# Antibody Fv variants against a transcriptional repressor

The target is a transcriptional repressor. Its modelled binding site combines acidic loops with nonpolar patches on neighbouring helices, strands and loops.

Target sequence: MTDSKGVDAGLLQTRYRLTKQRAAILRALEDGAHLTAEAIHERVRAELPAVSLGTIYRTLDILRAIGLVQVFAHGGAARYEAALDKHHHLVCVACNEIVNVPAPQVAALALAIAQDNRYSGVDATLTVNGRCARCAGLARNGTGGD

Starting Fv: VH: QVQLQESGPGLVKPSETLSLTCTVSGFISSGYSYHWVRQAPGKGLEWLGVIYLSTYPIYNTPFTSRLTISVDTSKNQFSLKLSSVTAADTAVYYCARGPSSSLKHWGQGTLVTVSS VL: EIVLTQSPDFQSVTPKEKVTITCRASQSVKFKLHWYQQKPDQSPKLLINYAFLTASGIPSRFSGSGSGTDFTLTINSLEAEDAATYYCQQSESEPWTFGQGTKLEIK

In silico complex, binder last:
């Protein structure tokens, strides 16, 4: 057993205990949503009509601290997303659309780099900035050698 | 709402190659993973593999030498080929799509019988 | 490969009763454990995502709990249409694996 004395498996499992408010926020963020706290609040009120925006911020802070939500700046505002799966981002520089991609090859590349440099505990995140198919013009209709 | 539909022969002879295609309504998107799952009559679900739009597929270990999964974005299709089939490969074959970790959208399934 | 063991394999139940199905993973899958319902001659249907998140359109009588290696699917007041086979599935590690299934029948 190689765990440190400061972290107990029981305590780690307790960090994932969810309340109604935490579950509602994670449902608001499903399907790869990238939302402001205000947009999350609006969606959560469908399930929990009395919830305040202040409660949303406090609950997001808890979810970030335990690793179930990530925050990033996009379009001049903080955006939140579920961090339940490892994923990476495609960002359209023209329309600012964000698409989650799994890209499992990133983990393999990171491990190869880590081995060559004697690193352990490696984590890697990729953001690809470009133009989405819509903004880049078209292989529309599927007729142009797509 | 996206729809997936399997197509291909329902009967395949032993030692031949089972070939199926899944047609996705709309288009194949890099935001999703595309999977094949099968279920032998009266048995449980068996994950065969996945393909991501930009990459090589990942196969379940018993199938690595016989299975090919591919994608054709121009036709909005992804495909399965399983070579050297035996009666043990008789099953309902499902295509499925998920955002990243679970399988939210499933085809209707197609029975493929391996028989001489 | 992560093995998922469900319990029980089969259960005959009375309508309105509470039903509990368990799934135990051979190693931690964190929250990446999902539940499916499959009715006879139908495709599987996602019920619970990430151990606890009820999928869109699923009745509130279905709930999920657990993390790490031990997970539970609960049907709080069984209805006749819930007669089906239930599968857990993990996505923490490829290959993705399913549990062997739990068949529920109505008495």
């Amino acid at each position: 057993m190689t765990d440190s004395k400061g972290v107990d498996a029981g305590l780690l499992q307790t960090r994932y205990r969810l309340t109604k408010q935490r579950a509602a926020i994670l449902r608001a963020l499903e399907d790869g949503a990238h939302l402001t706290a205000e947009a999350i609040h609006e969606r959560v009120r469908a399930e929990l009509p009395a919830v305040s925006l202040g409660t949303i911020y406090r609950t997001l802070d808890i979810l970030r601290a335990i690793g179930l939500v990530q925050v990033f700046a996009h379009g001049g505002a903080a955006r939140y997303e579920a961090a339940l799966d490892k994923h990476h981002h495609l960002v359209c520089v023209a329309c600012n659309e964000i698409v989650n991609v799994p890209a499992p090859q990133v983990a393999a590349l990171a491990l190869a780099i880590a081995q060559d440099n004697r690193y352990s505990g490696v984590d890697a995140t990729l953001t690809v900035n470009g133009r989405c198919a819509r903004c880049a013009g078209l292989a529309r209709n599927g007729t142009g050698g797509d | 709402q996206v729809q997936l539909q399997e197509s291909g022969p329902g009967l395949v002879k032993p030692s031949e190659t089972l070939s199926l295609t899944c047609t996705v309504s709309g288009f194949i998107s890099s935001g999703y993973s595309y999977h094949w799952v099968r279920q032998a009559p009266g048995k449980g679900l068996e994950w065969l593999g996945v393909i991501y739009l930009s990459t090589y597929p990942i196969y379940n270990t018993p199938f690595t030498s016989r299975l090919t999964i591919s994608v054709d974005t121009s036709k909005n299709q992804f495909s399965l080929k399983l070579s050297s089939v035996t009666a043990a490969d008789t099953a309902v074959y499902y295509c499925a799509r998920g955002p990243s970790s679970s399988l939210k959208h499933w085809g209707q399934g197609t029975l493929v019988t391996v028989s001489s | 490969e992560i093995v998922l063991t469900q319990s029980p394999d089969f259960q005959s139940v009375t309508p309105k009763e509470k039903v509990t199905i368990t799934c135990r993973a051979s190693q931690s899958v964190k929250f990446k454990l999902h539940w499916y319902q499959q009715k006879p001659d139908q495709s599987p249907k996602l019920l619970i995502n990430y151990a606890f998140l009820t999928a869109s359109g699923i009745p509130s009588r279905f709930s999920g709990s657990g993390s790490g290696t031990d997970f539970t699917l609960t049907i709080n007041s069984l209805e006749a249409e819930d007669a089906a086979t239930y599968y857990c599935q993990q996505s923490e590690s490829e290959p993705w694996t399913f549990g062997q299934g739990t068949k529920l029948e109505i008495k």

Binder residues carry HC (heavy chain) or LC (light chain), and residues without a prefix belong to the target. Numbering is sequential along each chain and follows no antibody scheme. Every structure and effect on binding described here comes from computation, not from experiment.

In the starting model, HC CDR3 meets target D31 and D85, while HC CDR2 rests on P102 and Q105. LC CDR2 covers L18, L26, L84 and D85. Each round modifies the running best and is compared with it.

1. LC F52D with LC L53I ranks far worse than the start, which remains the running best. The original CDR2 side chains make nonpolar contacts, LC F52 with target L18 and LC L53 with the helix residue L26. The variant has no reliable placement on the target. Putting a carboxylate against leucine is a likely cost, although the differently branched isoleucine may also fit poorly.

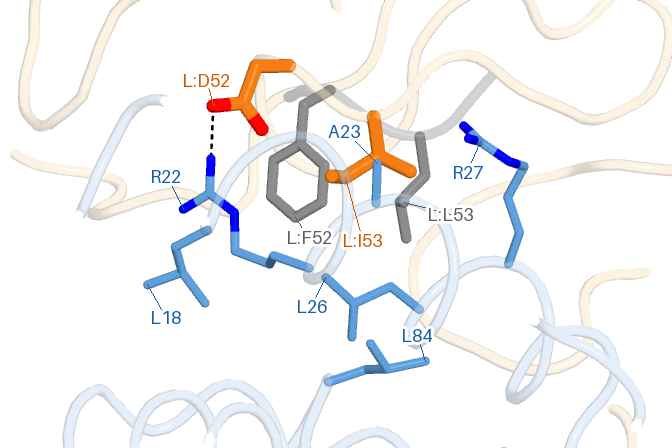
LC F52D and LC L53I near target L18, L26 and L84, with old side chains in gray, new ones in orange and target residues in blue. In every panel, a dashed line is a polar contact in that particular model; a bond that most other predictions lack is treated as absent in the text.

2. With HC S30W and HC G31K, predicted affinity increases, and both substitutions are carried forward. The small CDR1 residues only graze the target's strands, whereas HC W30 lies against L90 and HC K31 against V99. The indole ring and the hydrocarbon stretch of lysine plausibly cover nonpolar surface that was out of reach. The Fv also moves: HC Y56 meets P104 and Q105, HC T55 leaves Q105, and LC T54 gains a backbone hydrogen bond with R27.

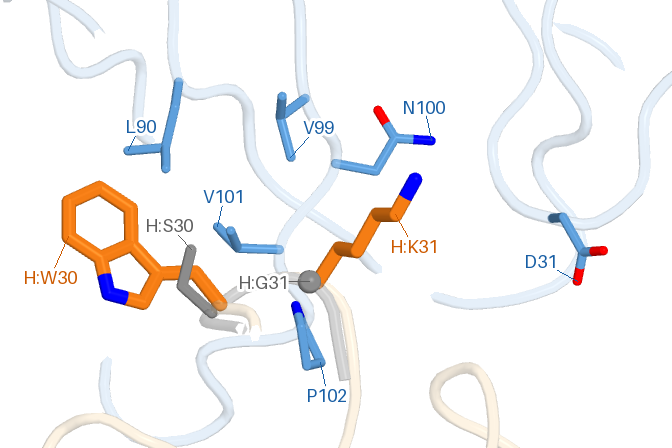
HC S30W and HC G31K beside target L90, V99, N100 and V101.

3. The combination of HC W30S and HC S100D is predicted to impair binding and is dropped. Serine at HC 30 gives up L90 and only brushes V101 and P102. In CDR3, HC S100 hydrogen-bonds to D85 and touches P102, while its replacement brings a negative charge close to D85. The binder shifts, losing the HC Y56 and LC T54 contacts. Lost packing and charge repulsion could both contribute.

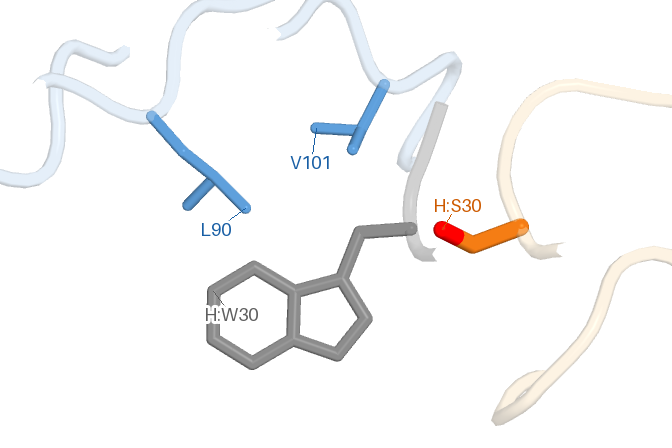
HC W30S with target L90 and V101.

4. Predicted affinity decreases sharply with HC K31H and HC Y52F, so the running best stands. There, HC K31 contacts V99 and HC Y52, in CDR2, lies across P102 and P104. Histidine lacks lysine's flexible reach, and phenylalanine keeps the ring but loses the hydroxyl. The variant's position is too uncertain to show which difference matters, and the earlier contacts do not explain so large a drop.

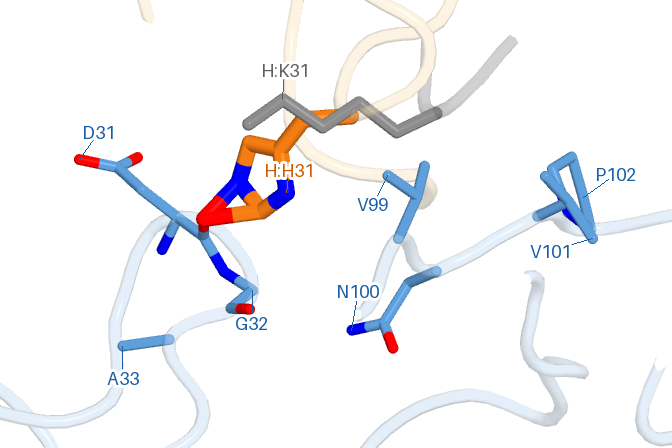
HC K31H among target V99, N100, V101 and P102.

5. HC S100K together with LC K32N is expected to reduce affinity greatly, and neither is kept. HC S100 sits against D85 and P102 and hydrogen-bonds to the aspartate, while LC K32, in CDR1, lightly touches L84 and D85. No dependable complex emerges for the variant. Lysine might seem suited to an acidic neighbour, but it may be too long for the serine's space, and the LC substitution removes a positive charge near the same loop.

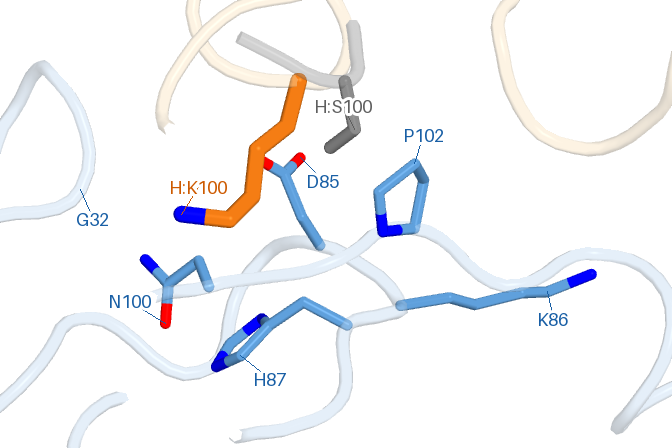
HC S100K near target D85, K86, H87 and P102.

6. The variant carrying HC W30S and LC Y50H ranks worse, leaving the running best unchanged. Contact with L90 again disappears with the tryptophan, and HC Y56 leaves P104 and Q105 as the binder moves. LC Y50 rests on L84 and D85 and hydrogen-bonds to D85, but histidine retains only L84. The shorter side chain probably cannot reach the aspartate, although its cost cannot be separated from that of the HC substitution.

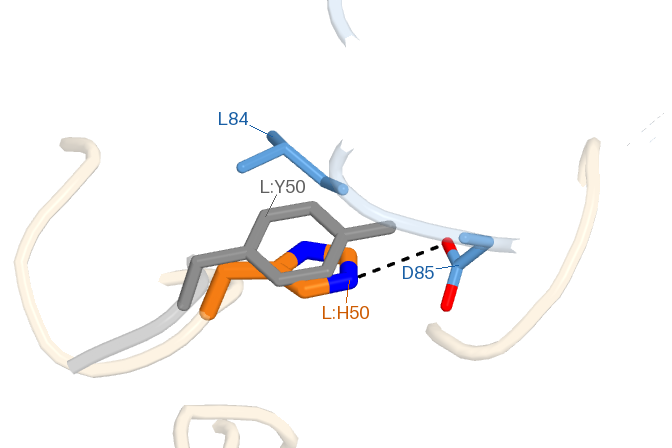
LC Y50H beside target L84 and D85.

7. HC F27V and LC Y50R are predicted to impair binding severely, and the pair is discarded. HC F27, in CDR1, has no consistent target contact at this stage, whereas LC Y50 supplies packing and a hydrogen bond at L84 and D85. The variant cannot be placed with confidence. Arginine could complement D85 in charge, yet may be a poor substitute for the ring against L84. Valine might separately alter the shape of HC CDR1.

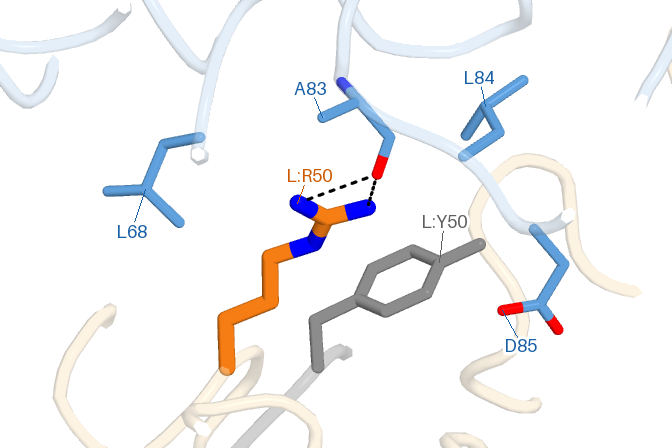
LC Y50R with target L68, A83, L84 and D85.

8. LC F31I with LC A55R is expected to enhance affinity, and this variant becomes the running best. Neither original residue engages the target steadily. LC R55, in CDR2, now forms salt bridges with the loop residues E30 and D31, and the adjusted pose lets LC S56 hydrogen-bond to E30. LC I31, in CDR1, only skims L84. Charge pairing is the more apparent explanation, though the substitutions are not tested separately.

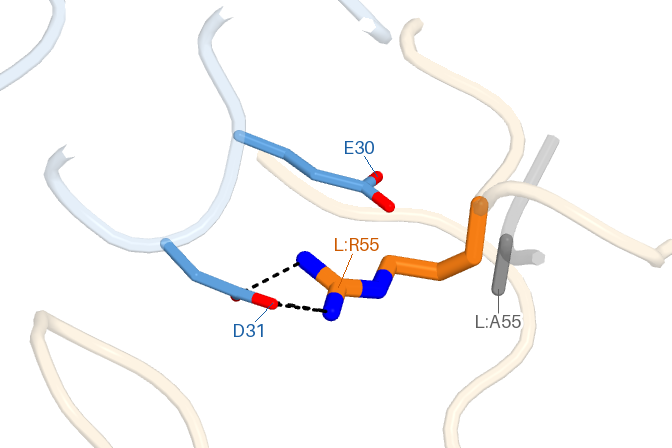
LC A55R beside target E30 and D31.

9. With HC P99N and LC R55L, predicted affinity decreases, and neither is retained. HC P99, in CDR3, rests against D31, while asparagine there finds no lasting contact. Leucine at LC 55 loses the salt bridges to E30 and D31 and merely grazes R27 in a shifted pose. Both substitutions withdraw contacts from the same acidic loop, which probably accounts for the decline.

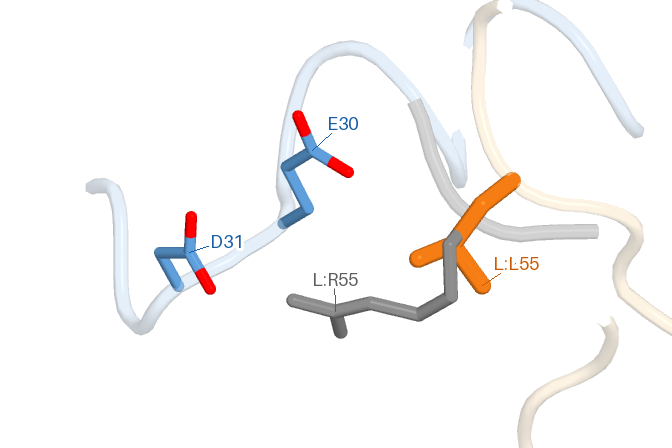
LC R55L with target E30 and D31.

10. HC S100D plus HC S101Q ranks better, and both enter the running best. By now HC S100 has only marginal contact with D85, so there is less to lose than in round 3. HC Q101 packs against D85 in place of the hydrogen bond from HC S101. HC D100 lies near the like charge of D31, which does not explain a gain. The benefit may come from the glutamine or from the accompanying movement, in which HC R97 forms a salt bridge with D146, LC I31 reaches A9, and LC R55 settles against E30.

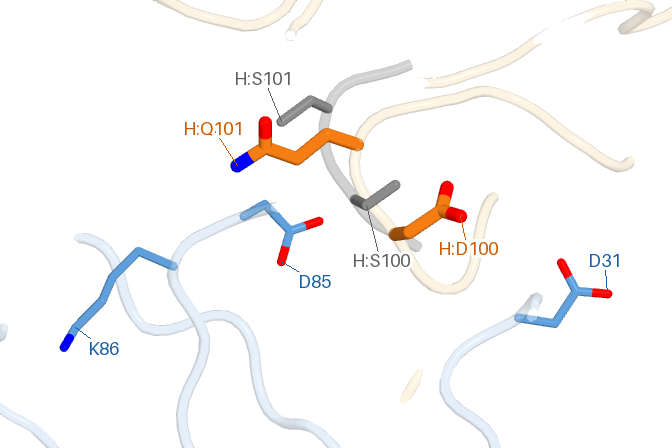
HC S100D and HC S101Q near target D31, D85 and K86.

11. LC L53T and LC R55Y bring a large decrease in predicted affinity and are not carried forward. In the running best, LC L53 contacts L26 and LC R55 pairs with E30 and D31. The variant yields no trustworthy pose. Threonine offers less nonpolar surface and tyrosine has no positive charge, so LC CDR2 plausibly loses its hold on both the helix and the acidic loop.

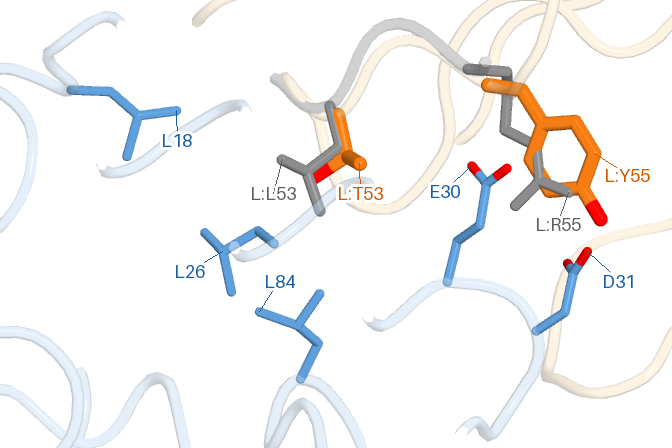
LC L53T and LC R55Y laid onto the earlier design's pose, with target L18, L26, E30 and D31.

12. Combining HC K104S with LC R55A ranks far worse, and the running best holds. HC K104, in CDR3, lies against D31 and forms a salt bridge with it, while LC R55 engages E30 and D31. With short, neutral side chains at both positions, no binding geometry is predicted reliably. Earlier designs dock with alanine at LC 55 while HC K104 is present, which suggests that losing both charges is especially costly.

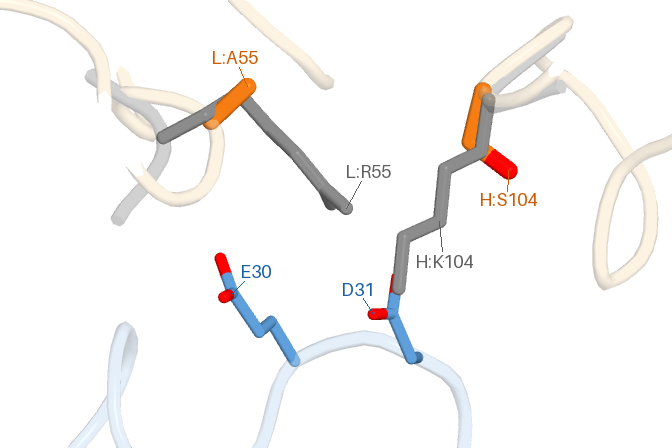
HC K104S and LC R55A laid onto the earlier design's pose, beside target E30 and D31.

13. HC Q101S with LC R55L is expected to reduce affinity and is set aside. Serine at HC 101 trades packing on D85 for hydrogen bonding, including through the backbone. Leucine only brushes R27 and E30, with no salt bridges, and HC R97 loses D146. HC D100 is no longer close to D31, but that relief apparently does not make up for the missing charge pairs.

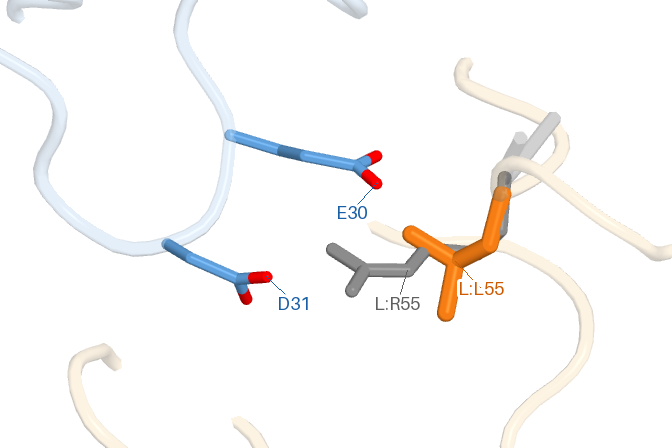
LC R55L near target E30 and D31.

14. Predicted affinity decreases with HC R97W and LC S56K, so neither is adopted. Tryptophan at the base of HC CDR3 forfeits the salt bridge to D146 and finds no steady partner. Lysine at LC 56 still touches R27 but lacks the serine's hydrogen bonds with E30, and forms no salt bridge in their place. Packing is also lost between HC K104 and D31, LC I31 and A9, and LC R55 and E30. Positive charge near this loop seems useful only where the geometry permits pairing.

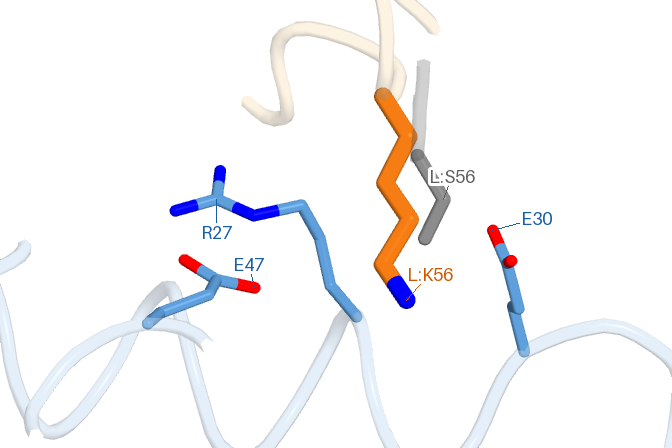
LC S56K with target R27, E30 and E47.

15. The pair HC K104N and LC R55K is predicted to impair binding, and the running best is kept. Lysine at LC 55 preserves the salt bridges with E30 and D31 but not arginine's packing against E30. Asparagine at HC 104 offers D31 a hydrogen bond in place of packing and a salt bridge, and the link between HC R97 and D146 also goes. These polar replacements appear to reproduce only part of what the original side chains provide.

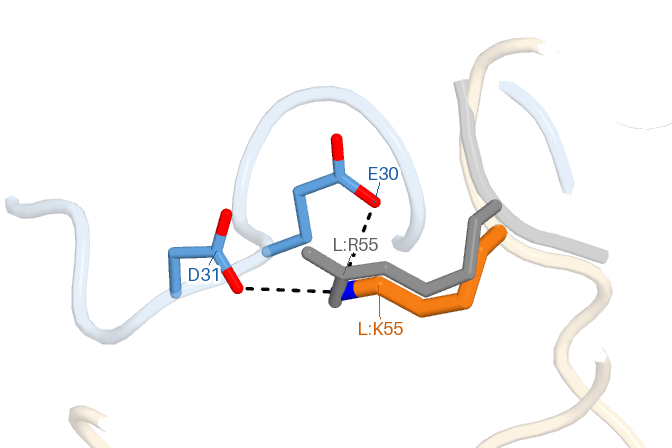
LC R55K beside target E30 and D31.

The best design overall is the variant from round 10, which ranks far better than the start and has a confidently predicted interface. It carries HC S30W, HC G31K, HC S100D, HC S101Q, LC F31I and LC A55R.

Final Fv: VH: QVQLQESGPGLVKPSETLSLTCTVSGFISWKYSYHWVRQAPGKGLEWLGVIYLSTYPIYNTPFTSRLTISVDTSKNQFSLKLSSVTAADTAVYYCARGPDQSLKHWGQGTLVTVSS VL: EIVLTQSPDFQSVTPKEKVTITCRASQSVKIKLHWYQQKPDQSPKLLINYAFLTRSGIPSRFSGSGSGTDFTLTINSLEAEDAATYYCQQSESEPWTFGQGTKLEIK

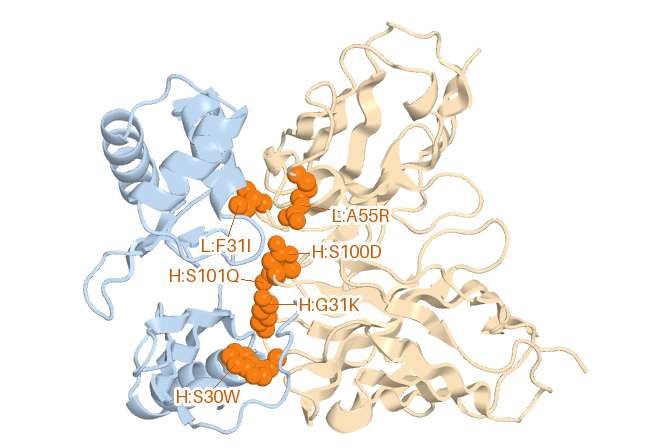
The whole final complex, with the target in pale blue, the binder in pale orange and side chains that differ from the start as orange spheres.

The predictions favor long, positive side chains facing the target's acidic loops: arginine at LC 55 for E30 and D31, lysine at HC 104 for D31, and arginine at HC 97 for D146. A small hydrogen-bonding serine suits LC 56. At L84 and D85 they favor tyrosine at LC 50, which combines packing with a hydrogen bond, alongside glutamine at HC 101.

On the nonpolar patches, the favored side chains are large enough to cover the surface: HC W30 on L90 and V101, HC K31 on V99, HC Y52 on P102 and P104, HC Y56 on P104 and Q105, LC F52 on L18, and LC L53 on L26. Variants that shrink these residues or neutralize the basic ones rank worse wherever tried, as do those with an added positive charge at HC 100, LC 50 or LC 56. Aspartate at HC 100 appears in both a better and a worse variant, so its value likely depends on context. Because all substitutions come in pairs, each preference at a single position remains an inference.